# Substitutions in a minibinder against a YCII-related domain

This site on a YCII-related domain-containing protein from Actinomycetes poses a mixed chemical problem. Nonpolar side chains, which gain from being shielded from water, lie beside acidic ones, which are costly to bury without a partner. A binder must accommodate both.

Target sequence: MPKYMLIMRATNQAVAAYAEIPFDEIIARMGAYNESMMKAGVMVGGDGLAPEAGLVVDFDQTPPVVTDGPYGETKELFNGFWVLDVPTIEEAAEWAKRAPLGPGNKLEIRRVTGPEDFPADNEWVQKEEGWREEQAARAQQEQ

Starting minibinder, 74 residues: SSKEEVRERIANIAEIFVPIYDEYKNGKIDEKEYLKRVRELKRKGGPYAYSMSMFFPAEMLYKQAKKFLKKLRQ

The two are predicted to dock like this:
């Protein structure tokens, strides 16, 4: 039951290149990709992230300092993500390679930790499973 | 055809999105209400509505959707 986050980063140049592709064509490509993952039952979630100013809370000082985002020196922004339910990082990578992304885009793949990373008799693990079940029930009602 | 069906789904999504952004842009709704309506559009429009926010900043998405609808109506 492992989950993997695909973290999408793009240069400003890569984002600008999307404006050169007909709107319906580029949305159709990504829609088909998302639909394929949904139909295969591997897509837990995903979304785009707004490029507008975010904030960074920096804990290198006490009290922490809040600065304008984005984090880092580059304009390779974290501008979208997926969470996949697949057995291995290699399978997550095979899905990632199918994404209809061009040059200047990257997908960074990280495993999402879960209850399996902790002792099964841990009281905190049992509490988290309750919260997860509550969140899933709430999401179903909103659909 | 499958291709025509997909184009119709995208057109419906654009028809819903453009007025939402117009109201937000013109100050008729605030950011909270704008985001609520976009979330509902994504929920109803499935993987294609979902995809719109993955490629474009909101203003660019709006401009591209308007351009597409204008071309579609010709």
């Amino acid at each position: 039951m492992p989950k993997y986050m695909l973290i999408m980063r793009a240069t400003n140049q890569a984002v600008a290149a999307y404006a050169e592709i007909p709107f319906d064509e580029i949305i159709a490509r990504m829609g088909a990709y998302n639909e394929s993952m949904m139909k295969a039952g591997v897509m837990v979630g995903g979304d785009g992230l707004a490029p507008e100013a975010g904030l960074v809370v920096d804990f290198d000082q006490t009290p922490p300092v809040v600065t304008d985002g984005p984090y880092g020196e580059t304009k390779e922004l974290f501008n979208g993500f997926w969470v996949l339910d697949v057995p291995t990082i290699e399978e997550a990578a095979e899905w990632a390679k199918r994404a209809p992304l061009g040059p200047g885009n990257k997908l960074e793949i990280r495993r999402v930790t879960g209850p399996e990373d902790f002792p099964a008799d841990n009281e905190w693990v049992q509490k988290e499973e309750g919260w997860r079940e509550e969140q899933a029930a709430r999401a179903q009602q909103e659909q | 055809s499958s291709k025509e069906e997909v184009r119709e789904r995208i057109a419906n999504i654009a028809e819903i999105f453009v007025p939402i952004y117009d109201e937000y842009k013109n100050g008729k709704i605030d950011e909270k209400e704008y985001l609520k309506r976009v979330r509902e559009l994504k929920r109803k429009g499935g993987p294609y509505a979902y995809s719109m926010s993955m490629f474009f900043p909101a203003e660019m998405l709006y401009k591209q959707a308007k351009k597409f609808l204008k071309k579609l109506r010709q």

The binder's helices 1, 3 and 4 supply most of the contact, facing a helical stretch of the target from Phe23 to Met38 and the neighboring strands. All complexes here are modelled, and all binding outcomes are predicted rather than measured. Each step modifies the current lead, meaning the best design so far.

## Step 1: serine in place of Tyr48

The variant with serine in place of Tyr48 has lower predicted affinity than the starting design. From helix 3, the tyrosine covers the target's Ile27, Ala28 and Gly31, whereas serine only grazes Ile27 and Gly31. A broad ring probably fills the space that the small alanine and glycine leave open.

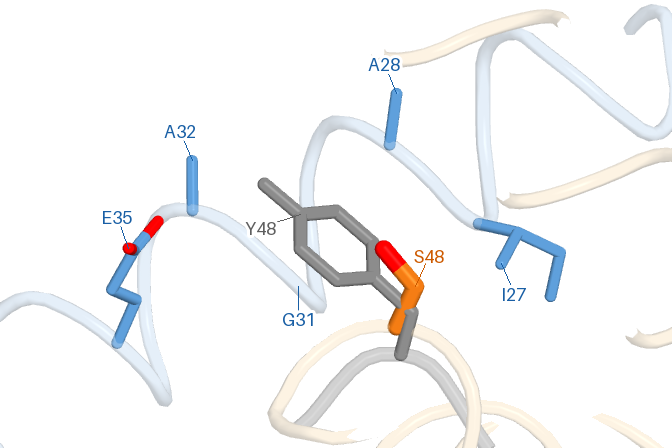
Serine (new, orange) in place of Tyr48 (old, gray), with target residues including Ile27, Ala28 and Gly31 in blue. Dashes in these pictures mark polar contacts in a single prediction; a bond that most other predictions lack is treated as absent in the text.

## Step 2: leucine in place of Ala65

Predicted engagement of the target persists essentially unchanged with leucine in place of Ala65. Either side chain reaches the target's Phe23 from helix 4. The extra carbons find no new partner, and the current lead keeps alanine.

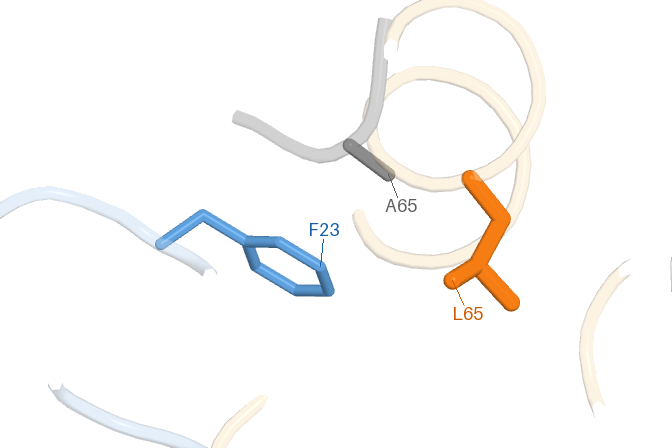
Leucine in place of Ala65, beside the target's Phe23.

## Step 3: asparagine in place of Tyr50, tryptophan in place of Gln64

As I see it, asparagine in place of Tyr50 with tryptophan in place of Gln64 is a predicted loss for binding. Asparagine gives up tyrosine's packing against the target's Met38 and Met43 and its hydrogen bond to the Gly46 backbone. Tryptophan preserves glutamine's contacts with the target's Ala19 and Phe23 and adds Tyr18. Lost packing at position 50 is a plausible cause, but neither substitution is tested alone.

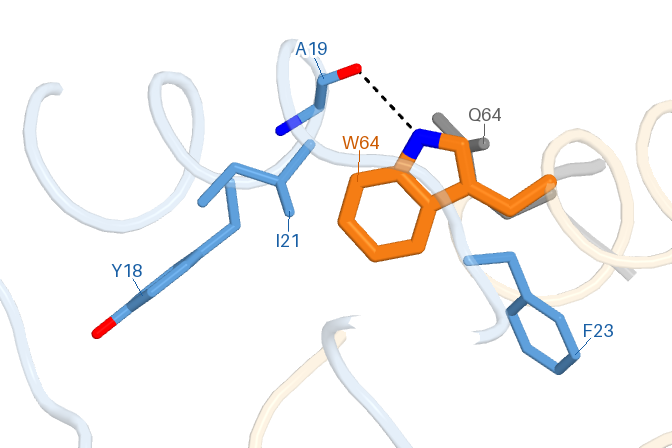
Tryptophan in place of Gln64, with the target's Tyr18, Ala19 and Phe23.

## Step 4: glutamate in place of Ile10

The binder bearing glutamate in place of Ile10 is predicted to stick far worse than the current lead. Isoleucine, in helix 1, nestles among the target's Phe23, Asp24, Ile27 and Ala28. The variant cannot be placed reliably on the target, so its contacts are unknown. Burying a negative charge in a nonpolar patch beside an aspartate is probably very costly.

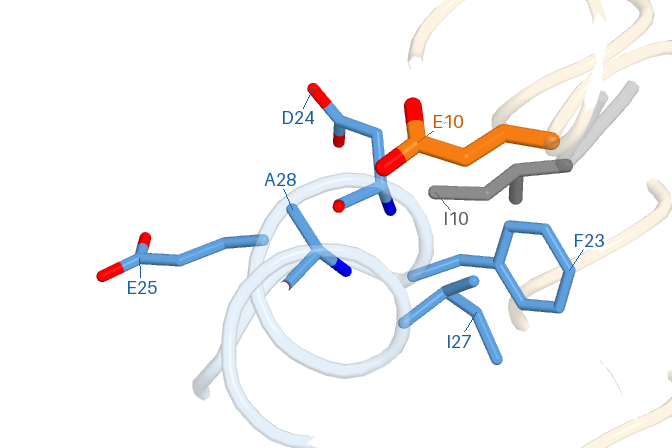
Glutamate in place of Ile10, with the target's Phe23, Asp24, Ile27 and Ala28.

## Step 5: valine in place of Phe56

With valine in place of Phe56, predicted affinity stays about where it was. This loop position loses the target's Phe23 but still meets Tyr18 and Ile26, while the binder's Met60 and Gln64 gain contacts with that tyrosine. These shifts may offset one another. Phenylalanine stays.

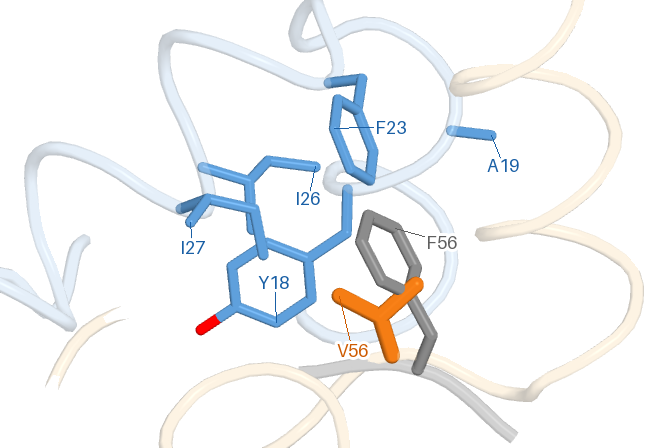
Valine in place of Phe56, near the target's Tyr18, Phe23 and Ile26.

## Step 6: methionine in place of Ala65

Methionine in place of Ala65 has a roughly neutral influence on predicted binding and is not adopted. Like alanine and leucine, it touches only the target's Phe23. The position seems to have room for larger nonpolar groups without rewarding them.

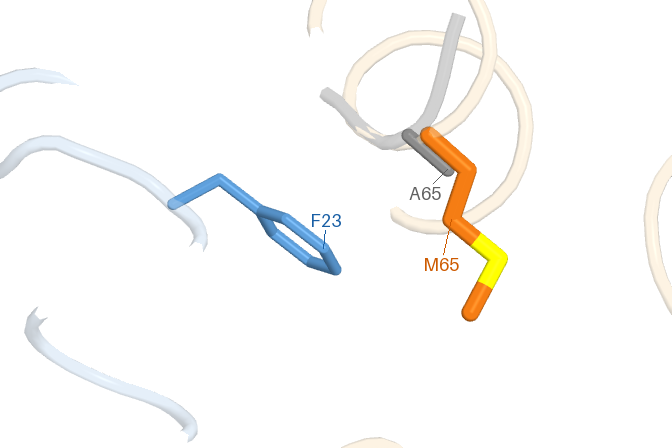
Methionine in place of Ala65, beside the target's Phe23.

## Step 7: serine in place of Phe68

The variant with serine in place of Phe68 has lower computed affinity than the current lead. The ring, in helix 4, lies against the target's Phe23 and Asp24. Serine still touches Phe23 and hydrogen-bonds to Asp24, whose salt bridge switches from the binder's Arg7 to its Lys71. Polar contacts compete with water and probably cannot repay the lost aromatic surface.

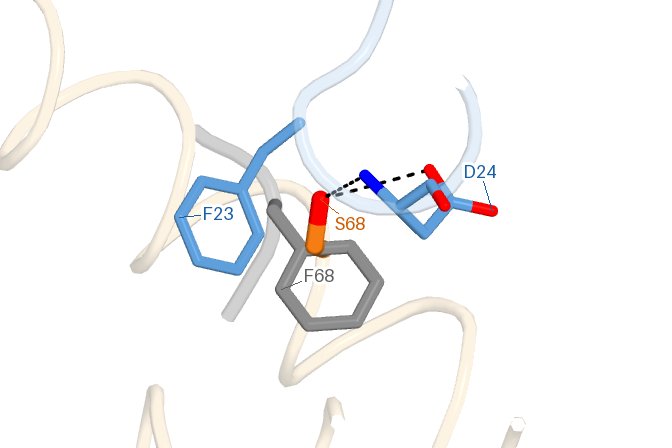
Serine in place of Phe68, with the target's Phe23 and Asp24.

## Step 8: isoleucine in place of Met60

Modelled engagement of the target holds steady with isoleucine in place of Met60. Methionine reaches from helix 4 to the target's Ala19, while the shorter isoleucine makes no consistent contact. That interaction appears to contribute little, and the current lead is unchanged.

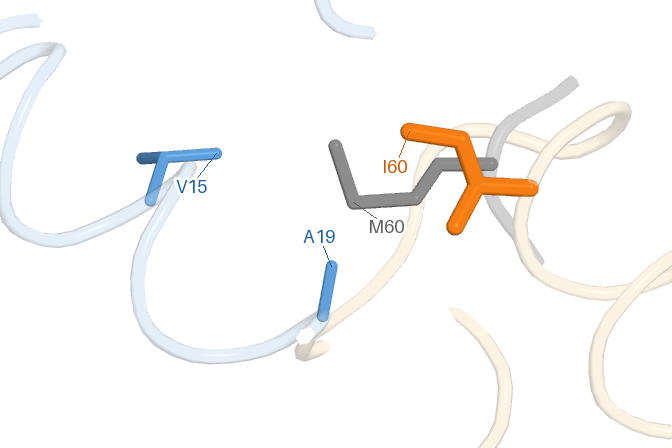
Isoleucine in place of Met60, with the target's Val15 and Ala19.

## Step 9: tyrosine in place of Ile10

I read tyrosine in place of Ile10 as a large loss for predicted binding. As with glutamate, no trustworthy arrangement of the complex emerges. Tyrosine is uncharged, so charge cannot explain both results. The space between the target's Phe23, Ile27 and Ala28 seems to need something both compact and nonpolar.

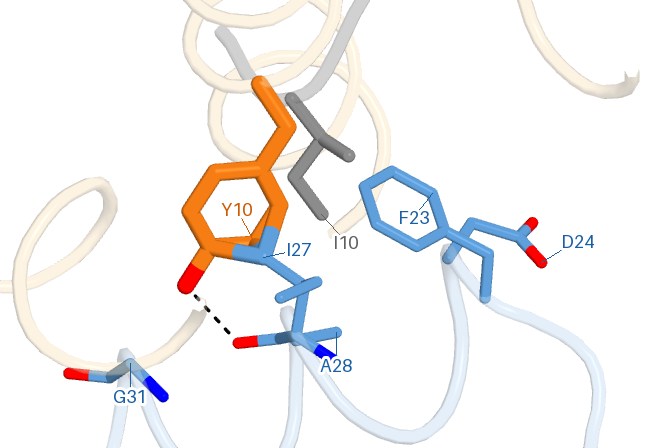
Tyrosine in place of Ile10, with the target's Phe23, Asp24, Ile27 and Ala28.

## Step 10: glycine in place of Arg9

The binder bearing glycine in place of Arg9 is expected to stick about as well as the current lead. The salt bridge from helix 1 to the target's Glu35 disappears. It may be worth little because water solvates the separated charges well. The starting design remains the current lead.

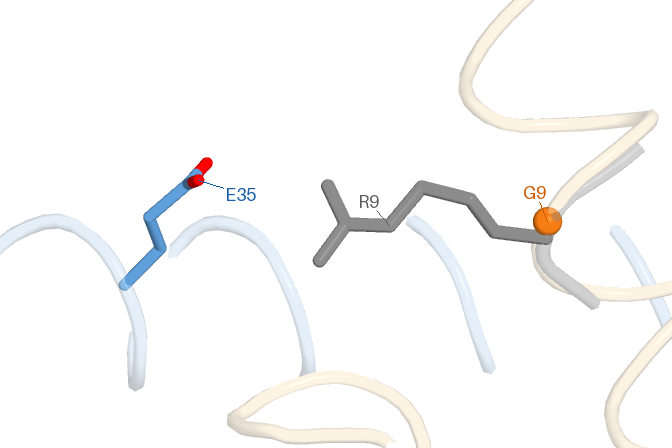
Glycine in place of Arg9, with the target's Glu35.

## Step 11: leucine in place of Tyr50

With leucine in place of Tyr50, predicted affinity rises, and this variant becomes the current lead. Tyrosine extends from helix 3 to the target's Met38 and Met43 and hydrogen-bonds to the Gly46 backbone. Leucine rests against the target's Asn34 and Asp47 instead. The contacts alone do not explain the gain, though a smaller nonpolar group may let the helix settle more comfortably.

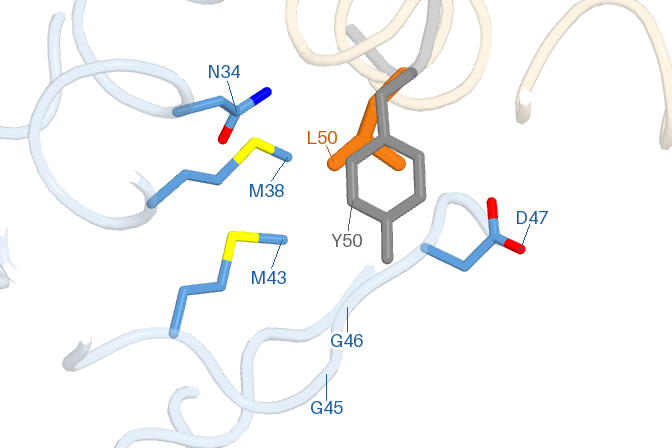
Leucine in place of Tyr50, with the target's Asn34, Met38, Met43, Gly46 and Asp47.

## Step 12: alanine in place of Ser51, methionine in place of Gln64

Within the binding region, alanine in place of Ser51 together with methionine in place of Gln64 favors predicted binding, and both are carried forward. Alanine retains contact with the target's Met30 but loses serine's hydrogen bond to the Ile27 backbone. Methionine, like glutamine, lies against the target's Phe23. Elsewhere, the binder's Tyr48 regains the target's Ile27, and its Ser53 bonds to the target's Gly48 backbone. Both substitutions may make burial cheaper by removing a polar group, but neither can be credited separately.

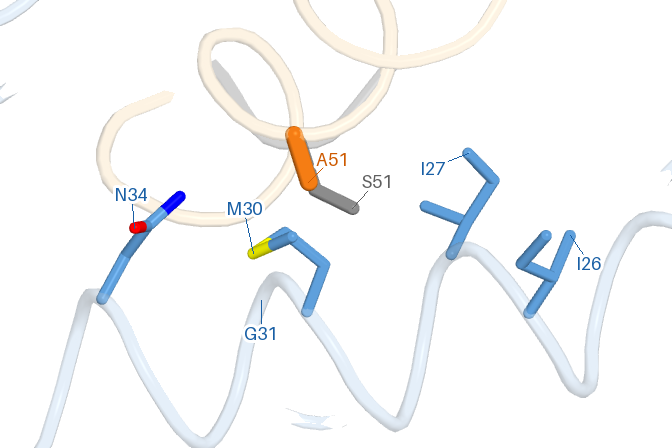
Alanine in place of Ser51, with the target's Ile27, Met30, Gly31 and Asn34.

## Step 13: arginine in place of Leu50

The variant with arginine in place of Leu50 has lower predicted affinity than the current lead, where leucine meets the target's Asn34, Met43 and Asp47. Arginine keeps only Met43 of these and hydrogen-bonds to the target's Gly46 backbone. Both tyrosine and arginine make that bond and rank below leucine, suggesting that nonpolar fit matters more here.

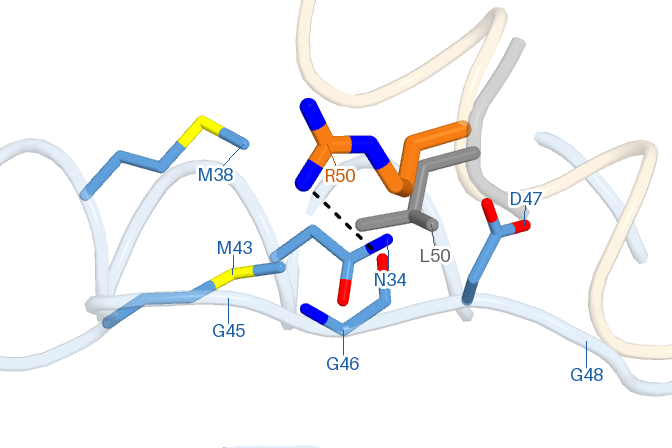
Arginine in place of Leu50, with the target's Asn34, Met43, Gly46 and Asp47.

## Step 14: glutamate in place of Arg7

Computed engagement of the target remains much the same with glutamate in place of Arg7. A salt bridge from helix 1 to the target's Asp24 gives way to neighboring negative charges. The contacts would suggest a penalty, but water may screen the repulsion. Arginine is retained.

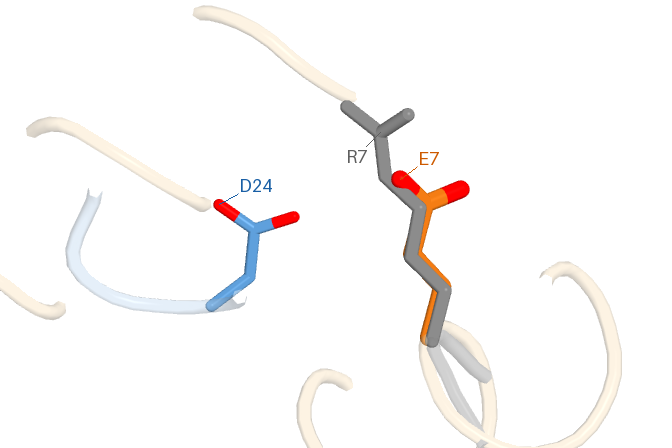
Glutamate in place of Arg7, near the target's Asp24.

## Step 15: lysine in place of Ala58

To my eye, lysine in place of Ala58 is a non-event for predicted binding. Alanine, in helix 4, hardly reaches the target's Glu52, while lysine engages it through a salt bridge and a backbone hydrogen bond. Desolvating and ordering the flexible side chain may cancel the benefit. Alanine stays.

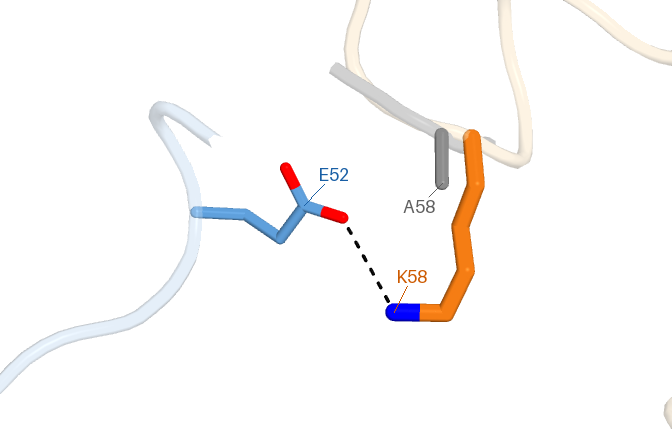
Lysine in place of Ala58, near the target's Glu52.

## Step 16: leucine in place of Ala51

The binder bearing leucine in place of Ala51 is predicted to hold the target far more weakly than the current lead. Both residues touch the target's Met30, but neighbors in helix 3 suffer: Leu50 loses the target's Asn34 and Met43, and Met52 loses its Phe23 contact on the target. The added bulk probably wedges the helix out of position.

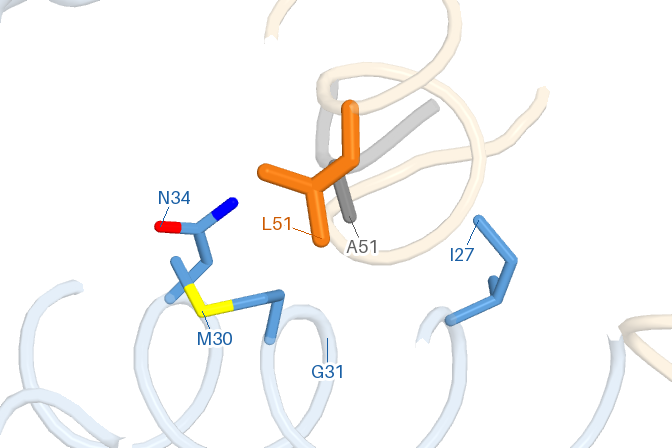
Leucine in place of Ala51, with the target's Ile27, Met30, Gly31 and Asn34.

## Step 17: leucine in place of Phe55

With leucine in place of Phe55, modelled affinity rises, and the substitution joins the current lead. This helix 3 position keeps the target's Tyr18, Ile26 and Met30 and trades Leu101 for Ile27. The binder's Phe56 also gains contact with that isoleucine. A branched side chain may match this hydrophobic hollow better than a flat ring does.

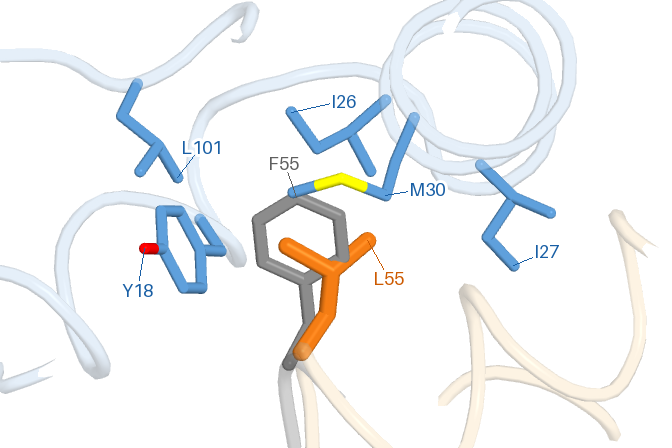
Leucine in place of Phe55, with the target's Tyr18, Ile26, Ile27, Met30 and Leu101.

## Step 18: arginine in place of Met52

Arginine in place of Met52, within helix 3, strongly disfavors predicted binding. Methionine sits against the target's Ile27, which arginine only brushes. The binder's Phe56 also loses the target's Phe23, and its Ser53 no longer bonds to the target's Gly48. A charge beside this nonpolar surface probably disturbs the surrounding fit.

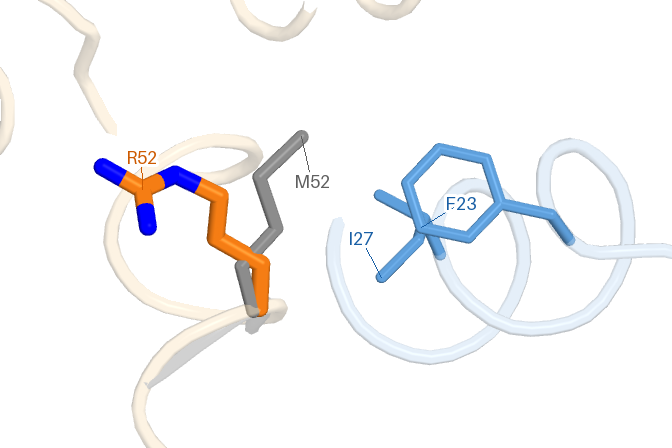
Arginine in place of Met52, with the target's Phe23 and Ile27.

## The resulting design

The best design is that of step 17, with leucine in place of Tyr50, alanine in place of Ser51, leucine in place of Phe55 and methionine in place of Gln64. Its predicted binding is far better than that of the starting design, and its interface is modelled with confidence.

Final sequence: SSKEEVRERIANIAEIFVPIYDEYKNGKIDEKEYLKRVRELKRKGGPYALAMSMLFPAEMLYKMAKKFLKKLRQ

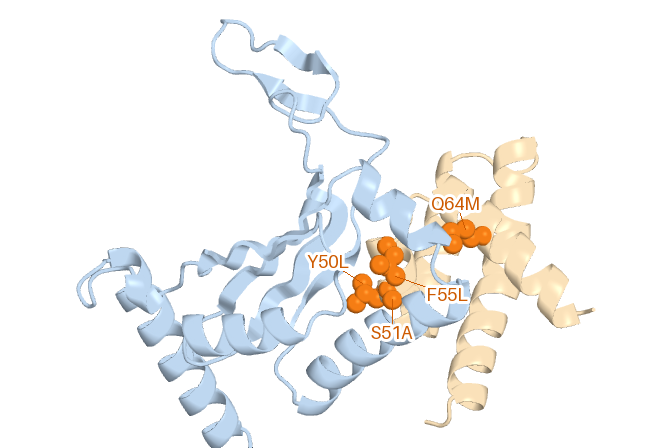
The whole final complex, with the target pale blue, the binder pale orange and the side chains that differ from the start as orange spheres.

## What this target wants from a binder

The predictions favor closely fitted nonpolar coverage of the target's Phe23, Ile26, Ile27 and Met30. The binder's helix 3 carries much of the interface, doing best with a broad ring at position 48, leucine at 50 and 55, a very small residue at 51 and an uncharged, nonpolar chain such as methionine at 52. Compact Ile10 and aromatic Phe68 flank this core. Methionine is compatible with position 64, although its own contribution is unresolved.

Binder positions 56, 60 and 65 tolerate the nonpolar alternatives tried, and salt bridges from 7, 9 and 58 make little predicted difference. The predictions favor designs that avoid charge at 10, 50 and 52, avoid extra bulk at 10 and 51, and do not trade the rings at 48 and 68 for small polar side chains.